The target is a BppU N-terminal domain-containing protein from Levilactobacillus, and the sequence shown may be just one domain of it. Its binding site consists mostly of β-strands, with a few loop residues around them.

Target sequence: MPQVQSIYFAKNAGVNSNDNGSTTTINELRFSVYEKESFVIVVSLIDLNPSKEYDVQILFFDNETDKSIFRIDGHLRISPNKPDQLKSGFILMEPIQDLPSIVGDRYKVSVSIREEGKKSVESFTDLLLMKGENPLGK

The starting design is a 64-residue minibinder: MKELSKKLREIVQGLIDNFYVDNGVDVEEARFTYEFPDGTILVIELEKDKKNKKITAKVYVYKR

The structures and binding effects described here are all computed, and none has been measured. Each mutant is made from the running best, initially the starting design, and compared with it. Substitutions are always in the binder.

## Mutant 1: helix and strand

What do Ile11Asp, Tyr20Phe and Asp26Ser do together? In the binder's first helix, Ile11 grazes target Pro95 and Tyr20 has no steady partner. In its first strand, Asp26 shares a backbone hydrogen bond with target Ser79.

Prediction: The mutant scores below the running best, and its placement on the target is uncertain. A charge replacing hydrophobic Ile11 may be costly, but this mutant cannot separate the substitutions.

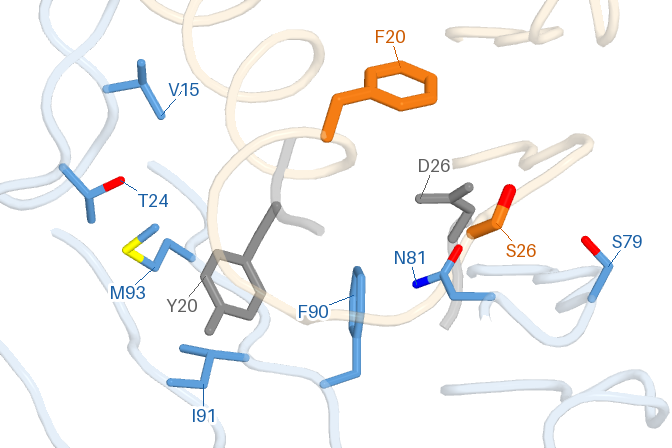
Asp26Ser and Tyr20Phe, with old side chains gray, new ones orange, and target residues, including Val15, Ser79 and Phe90, blue. Each close-up shows one of several predicted models, with close polar atoms joined by dashes; the discussion ignores those that don't recur across predictions.

## Mutant 2: position 36

How does Phe36Gln fare, given that the binder's ring rests against target Phe70?

Prediction: Predicted affinity falls, and no reliable bound structure emerges. A polar amide is probably a poor substitute for a ring beside this hydrophobic residue.

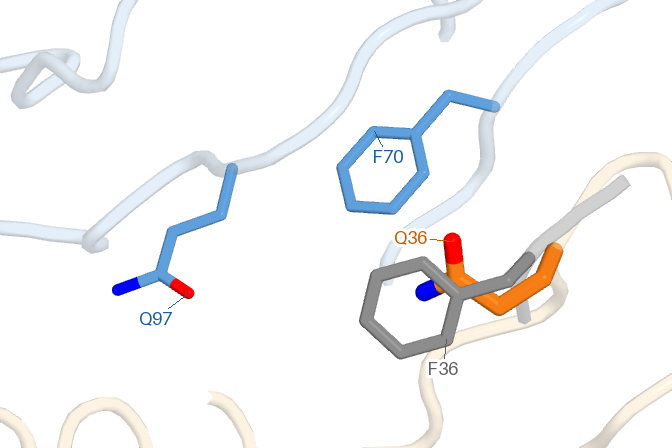
Phe36Gln with target Phe70 and Gln97.

## Mutant 3: position 7

What follows from Lys7Asn? This helix lysine lies against target Gln97 and Asp98, forming a salt bridge with the latter.

Prediction: Predicted affinity hardly moves. Asn7 still meets target Gln97 and hydrogen-bonds to Asp98, which may make up for the salt bridge.

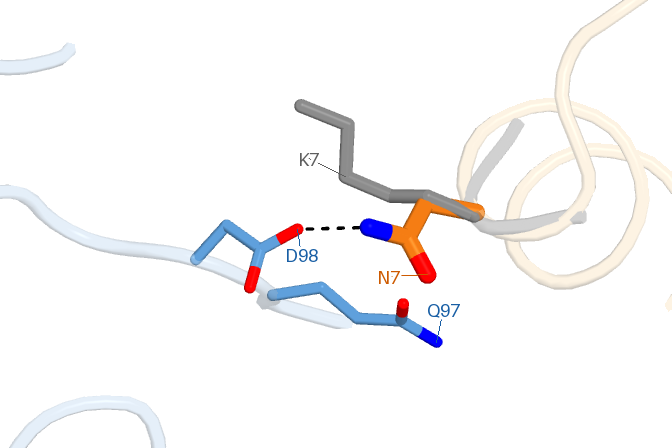
Lys7Asn with target Gln97 and Asp98.

## Mutant 4: position 25

What does Val25Ser do in the binder loop, where valine only brushes target Ser79, Asn81, Ser88 and Gly89?

Prediction: It scores about level with the running best. Ser25 sits against target Phe90, while binder Asn18 gains a hydrogen bond to the target's Met93 backbone and binder Glu28 a salt bridge to target Arg77. These additions bring no evident advantage.

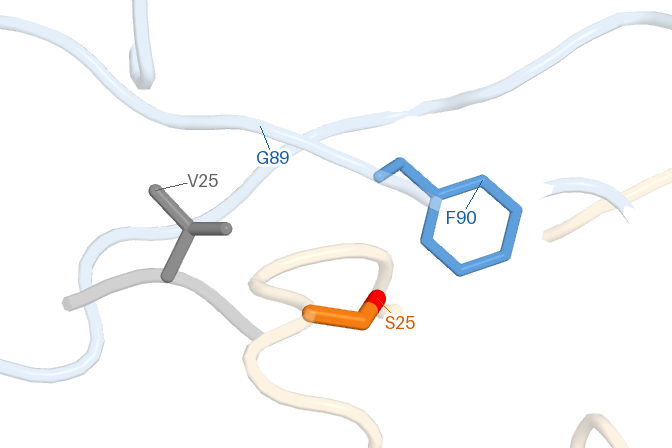
Val25Ser with target Gly89 and Phe90, the old binder overlaid on the new pose.

## Mutant 5: position 32

Binder Phe32 nestles among target Gly74, Leu76, Leu92 and Glu94. What is the effect of Phe32Leu?

Prediction: This is expected to be a much weaker binder, with no dependable position on the target. Leucine is also hydrophobic, so the result suggests that this patch needs the ring's size or flat shape.

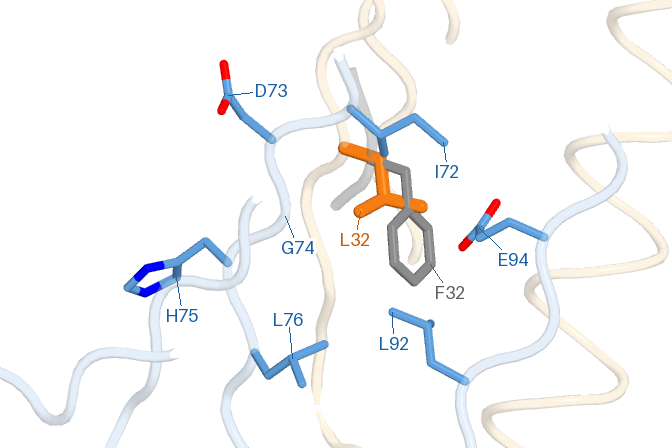
Phe32Leu amid target residues including Gly74, Leu76, Leu92 and Glu94.

## Mutant 6: positions 24, 28 and 30

What happens with Gly24Asp, Glu28Asp and Ala30Leu? Gly24 lightly touches target Asn81 and Gln85, as Ala30 does target His75 and Leu76. Glu28 pairs its backbone with target Arg77, lies along Arg77 and Ser79, and hydrogen-bonds to Ser79.

Prediction: The combination scores below the running best. The complex is too uncertain to show new contacts or which substitution is responsible.

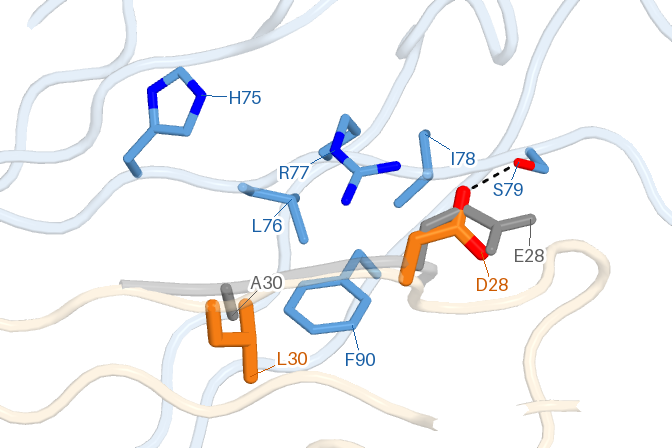
Glu28Asp and Ala30Leu with target His75 through Ser79 and Phe90.

## Mutant 7: tryptophans in the strand

How do Asp22Ala, Glu28Trp and Tyr34Trp fare? Asp22 skims target Asn81, and Glu28 engages target Arg77 and Ser79. Tyr34 presses on target Phe70 and Ile72 and hydrogen-bonds to the target's Glu94 and Pro95 backbone.

Prediction: Predicted affinity falls sharply, leaving the binding mode unresolved. Bulky tryptophans may crowd the strand, and Tyr34's hydroxyl is gone, but neither explanation is isolated.

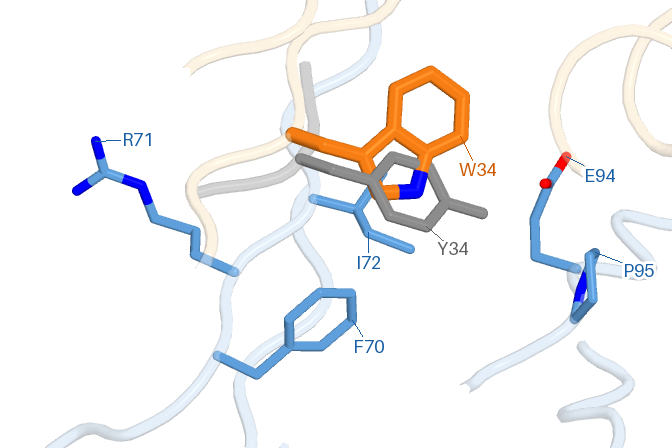
Tyr34Trp with target Phe70, Ile72, Glu94 and Pro95.

## Mutant 8: serines

What comes of Asp17Ser, Val25Ser and Glu28Ser? Asp17 has no lasting target contact, Val25 has only glancing ones, and Glu28 lies along target Arg77 and Ser79.

Prediction: Expected binding is about the same. Ser17 grazes target Val15, Ser25 meets target Phe90 and hydrogen-bonds to the Gly89 backbone, and Ser28 keeps the backbone pairing with target Arg77. Binder Asp26 and Val27 also reach target Gln85 and Leu76, respectively. Such gains may offset losing the glutamate's contacts.

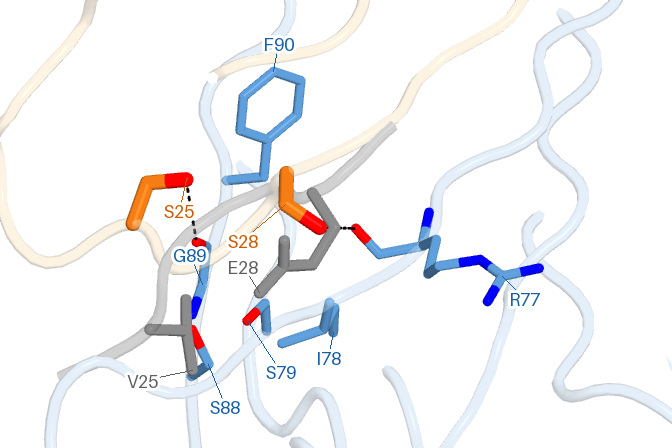
Val25Ser and Glu28Ser with target Arg77, Ser79, Gly89 and Phe90, the old binder overlaid on the new pose.

## Mutant 9: position 20

What does Tyr20Phe do alone, at a helix position with no consistent target contact?

Prediction: The mutant roughly ties with the running best. Phe20 finds no steady partner either, though binder Glu28 gains a salt bridge to target Arg77. The hydroxyl seems dispensable, which points to Ile11Asp or Asp26Ser as the likelier trouble in mutant 1.

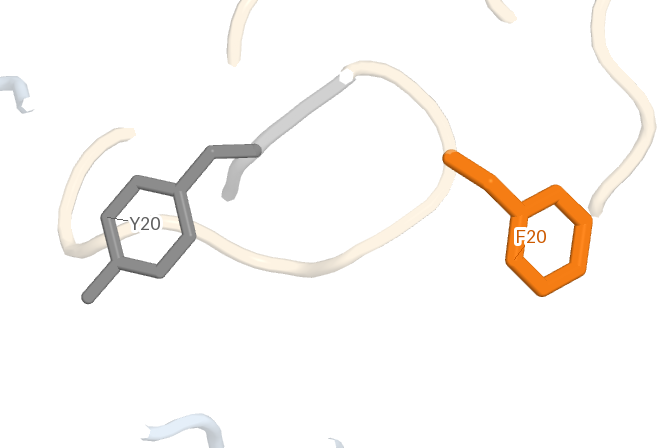
Tyr20Phe, the old binder overlaid on the new pose, with no target residue near enough to draw.

## Mutant 10: positions 10, 28 and 34

How does the design respond to Glu10Leu, Glu28Val and Tyr34Asn? Glu10 hydrogen-bonds to target Gln97, Glu28 contacts target Arg77 and Ser79, and Tyr34 spans target Phe70, Ile72, Glu94 and Pro95.

Prediction: A weaker binder is expected. Leu10 and Val28 make only faint contact, and Asn34 keeps target Ile72 and Glu94 but loses Phe70 and Pro95. Other contacts shift, with binder Phe19 replacing Val27 against target Phe90. Thinner packing along the strand is a plausible cause.

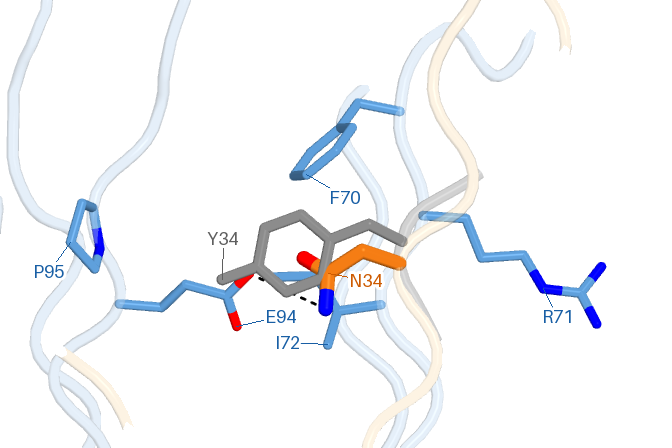
Tyr34Asn with target Phe70, Ile72, Glu94 and Pro95.

## Mutant 11: position 17

Binder Asp17 makes no steady contact with the target. What happens with Asp17Phe?

Prediction: Predicted affinity falls, and the binder cannot be placed with confidence. The contacts do not explain this loss.

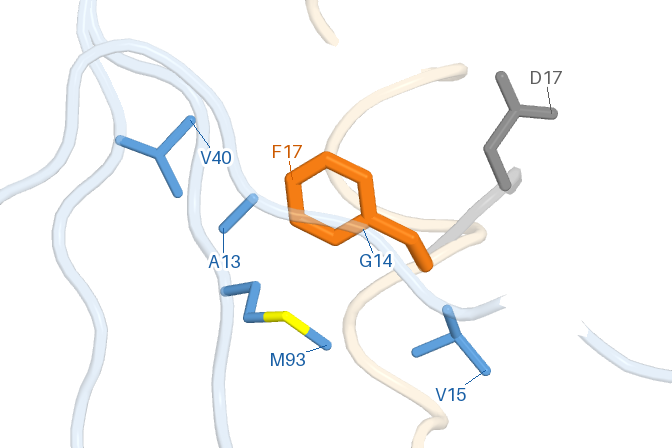
Asp17Phe overlaid on the earlier design's pose, near target residues including Val15 and Met93.

## Mutant 12: rearranged charges

What is the net effect of Asn18Glu, Glu29Phe and Glu35Asp? Asn18 touches target Met93. Glu29 forms a backbone bond and a salt bridge with target Arg77. Glu35 pairs with and leans on target Arg71, close to the target's similarly negative Asp73.

Prediction: There is little change in predicted affinity. Glu18 hydrogen-bonds to the target's Met93 backbone but approaches its negative Glu94. Phe29 lies against target His75 and Arg77 without the salt bridge, while Asp35 gains one with target Arg71. Some helix contacts vanish, so gains and losses may cancel.

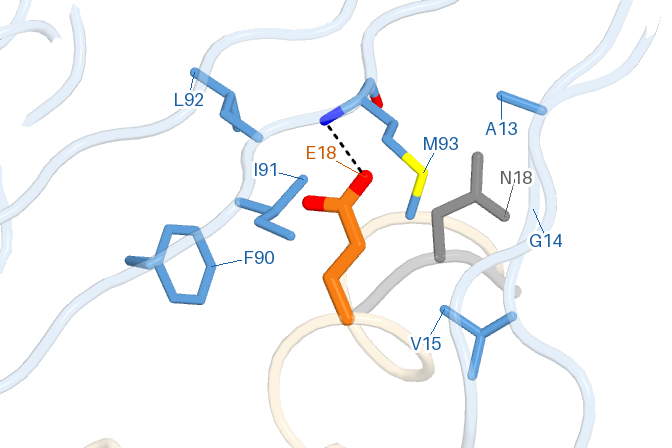
Asn18Glu with target residues including Val15, Leu92 and Met93.

## Mutant 13: position 33

What does Thr33Ile change, where threonine's backbone hydrogen-bonds to that of target Asp73?

Prediction: It scores much like the running best. Ile33 keeps the bond, although binder Phe32 loses its contact with target Leu76. The swap is probably tolerated because this position binds through its backbone, and both β-branched residues suit a strand.

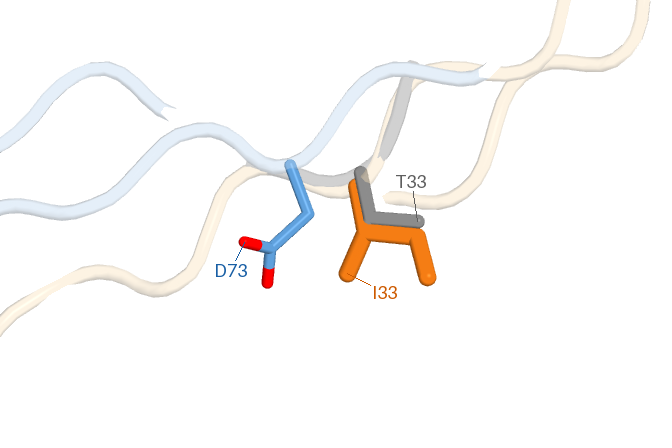
Thr33Ile with target Asp73.

## Mutant 14: position 34

How does Tyr34Leu fare? The tyrosine rests on target Phe70 and Ile72 and hydrogen-bonds to target Glu94 and Pro95.

Prediction: It scores below the running best, without a trustworthy bound arrangement. Leucine lacks both ring and hydroxyl. Tyrosine's combination of the two probably matters, in keeping with the mutants that carry tryptophan or asparagine here.

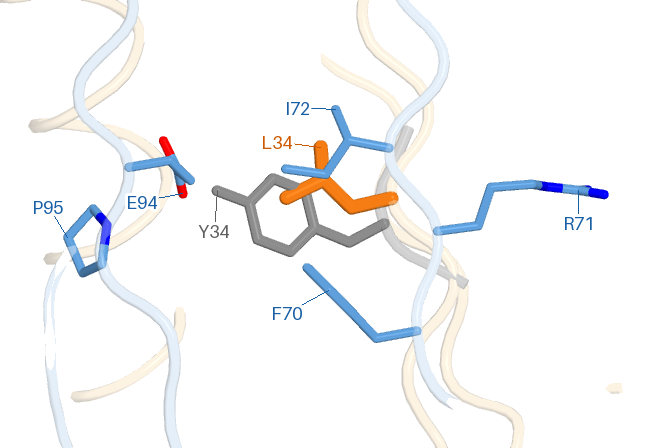
Tyr34Leu with target Phe70, Ile72, Glu94 and Pro95.

## Mutant 15: positions 28, 35 and 36

What results from Glu28Tyr, Glu35Asn and Phe36Val? Glu28 contacts target Arg77 and Ser79, Glu35 pairs with target Arg71 near Asp73, and Phe36 meets target Phe70.

Prediction: The mutant is expected to be a weaker binder, and its contacts cannot be reliably assigned. Losing the Phe36 ring would fit the Phe36Gln result, though the other substitutions may contribute.

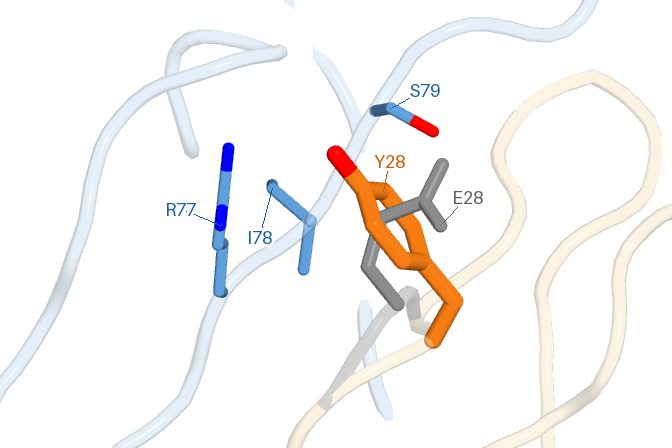
Glu28Tyr with target Arg77, Ile78 and Ser79.

## Mutant 16: position 35

What does Glu35Thr do, where glutamate pairs with target Arg71 and sits close to target Asp73?

Prediction: Predicted affinity rises, and this mutant becomes the running best. Thr35 keeps the backbone bond and packing with target Arg71. It probably helps by removing repulsion from target Asp73 while favoring a strand. Aspartate and asparagine suit strands less well, although accompanying substitutions obscure their effects here.

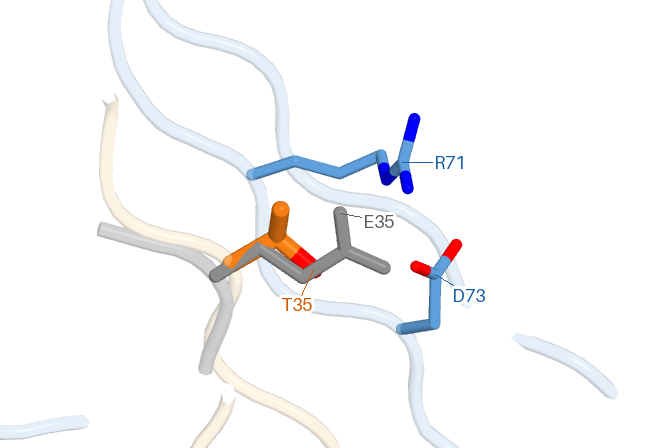
Glu35Thr with target Arg71 and Asp73.

## Mutant 17: position 33 revisited

With Glu35Thr carried forward, how does Thr33Ile fare? Thr33 still pairs with the backbone of target Asp73.

Prediction: Predicted affinity holds about steady, and the substitution is not kept. Ile33 makes the same backbone bond, again suggesting that either side chain serves.

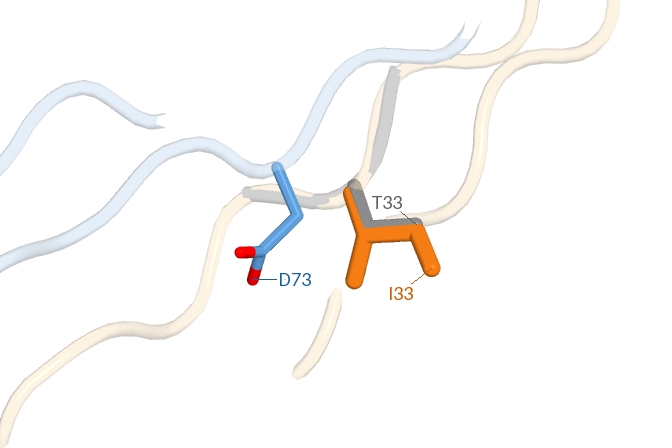
Thr33Ile beside target Asp73.

## Mutant 18: the middle of the strand

What do Ala30Leu, Arg31Glu and Thr33Ile do together? Ala30 scarcely reaches target His75 and Leu76, Arg31 pairs with and lies against target His75, and Thr33 pairs with target Asp73.

Prediction: The mutant scores far above the running best and replaces it. Leu30 packs against target Leu76 and Phe90, while Glu31 and Ile33 keep their backbone bonds. In the binder loop, Asn23 gains contacts with target Phe90 and Ile91, and Gly24 hydrogen-bonds to target Gln85.

Leucine plausibly fills a hydrophobic gap, but it also appears in the lower-scoring mutant 6, so any benefit seems to depend on its company. Thr33Ile is neutral alone, and Arg31Glu is never tested separately, so the credit belongs to the combination.

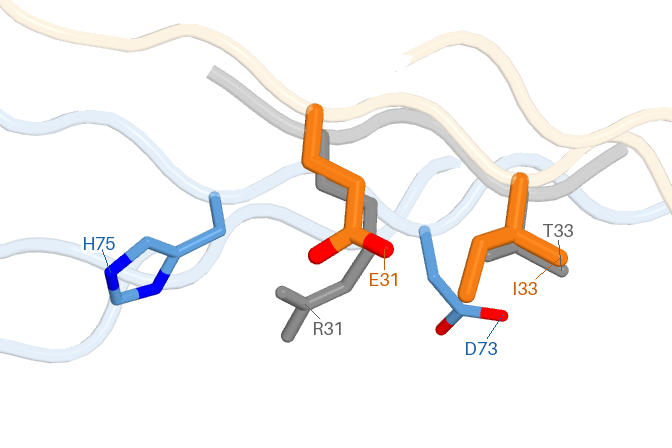
Arg31Glu and Thr33Ile with target Asp73 and His75.

## Mutant 19: positions 20, 21 and 28

What happens on adding Tyr20Lys, Val21Asn and Glu28Ser? Tyr20 now brushes target Val15 and Ser22, and Val21 rests on target Val15. Glu28 lies along target Arg77, Ile78 and Ser79, hydrogen-bonding to Ser79.

Prediction: Predicted affinity falls. Lys20 has no steady partner, Asn21 adds a hydrogen bond to the target's Val15 backbone, and Ser28 retains only its backbone bond to target Arg77. Binder Asn18 leaves target Met93 for Val15, and binder Asn23 loses its packing with target Phe90. These losses may add up, though mutant 8 tolerates Glu28Ser in another setting.

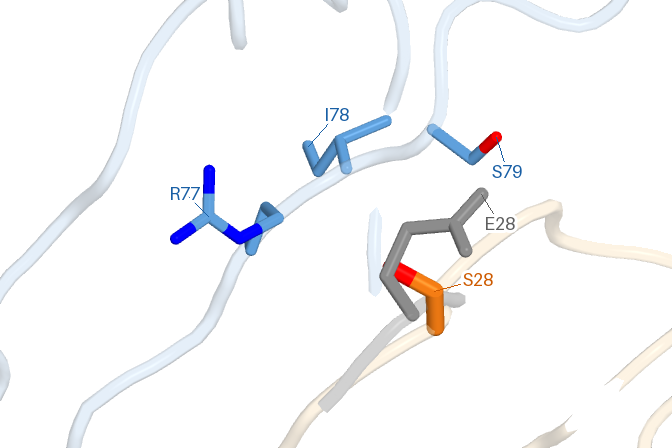
Glu28Ser with target Arg77, Ile78 and Ser79.

## What does this target want from a binder?

The overall best is mutant 18, which carries Ala30Leu, Arg31Glu, Thr33Ile and Glu35Thr. It scores far above the starting design, and its interface is predicted with confidence.

Final sequence: MKELSKKLREIVQGLIDNFYVDNGVDVEELEFIYTFPDGTILVIELEKDKKNKKITAKVYVYKR

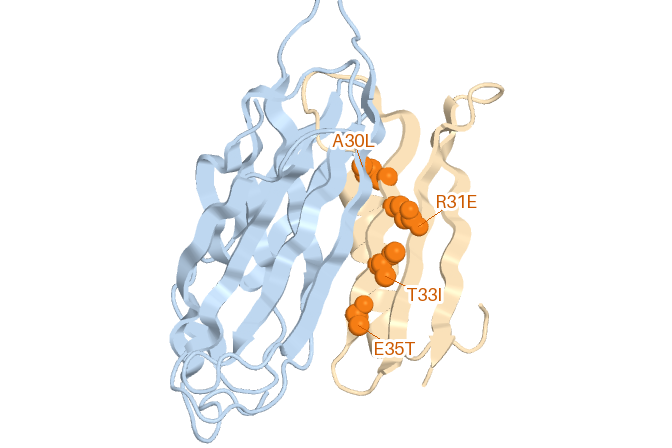
The whole final complex, with the target pale blue, the binder pale orange, and side chains that differ from the start as orange spheres.

The predictions favor a binder strand, residues 26 to 36, whose backbone pairs with the target from Ser79 to Arg71. Along it they favor Phe32 against target Leu92, Tyr34 joining ring packing to hydrogen bonds with target Glu94 and Pro95, and Phe36 against target Phe70. Uncharged threonine suits position 35, near target Asp73. Leu30, against target Leu76 and Phe90, is favored in combination with Glu31 and Ile33.

The binder's helix adds contacts around target Met93 to Asp98. There is some latitude in both helix and strand: position 7 accepts asparagine, 20 phenylalanine, and 33 threonine or isoleucine.

The predictions argue against giving up the rings at binder positions 32, 34 and 36, placing glutamate at 35, or introducing phenylalanine at 17. Keeping Glu28 is the cautious choice, since most mutants that replace it score lower, although none changes it alone.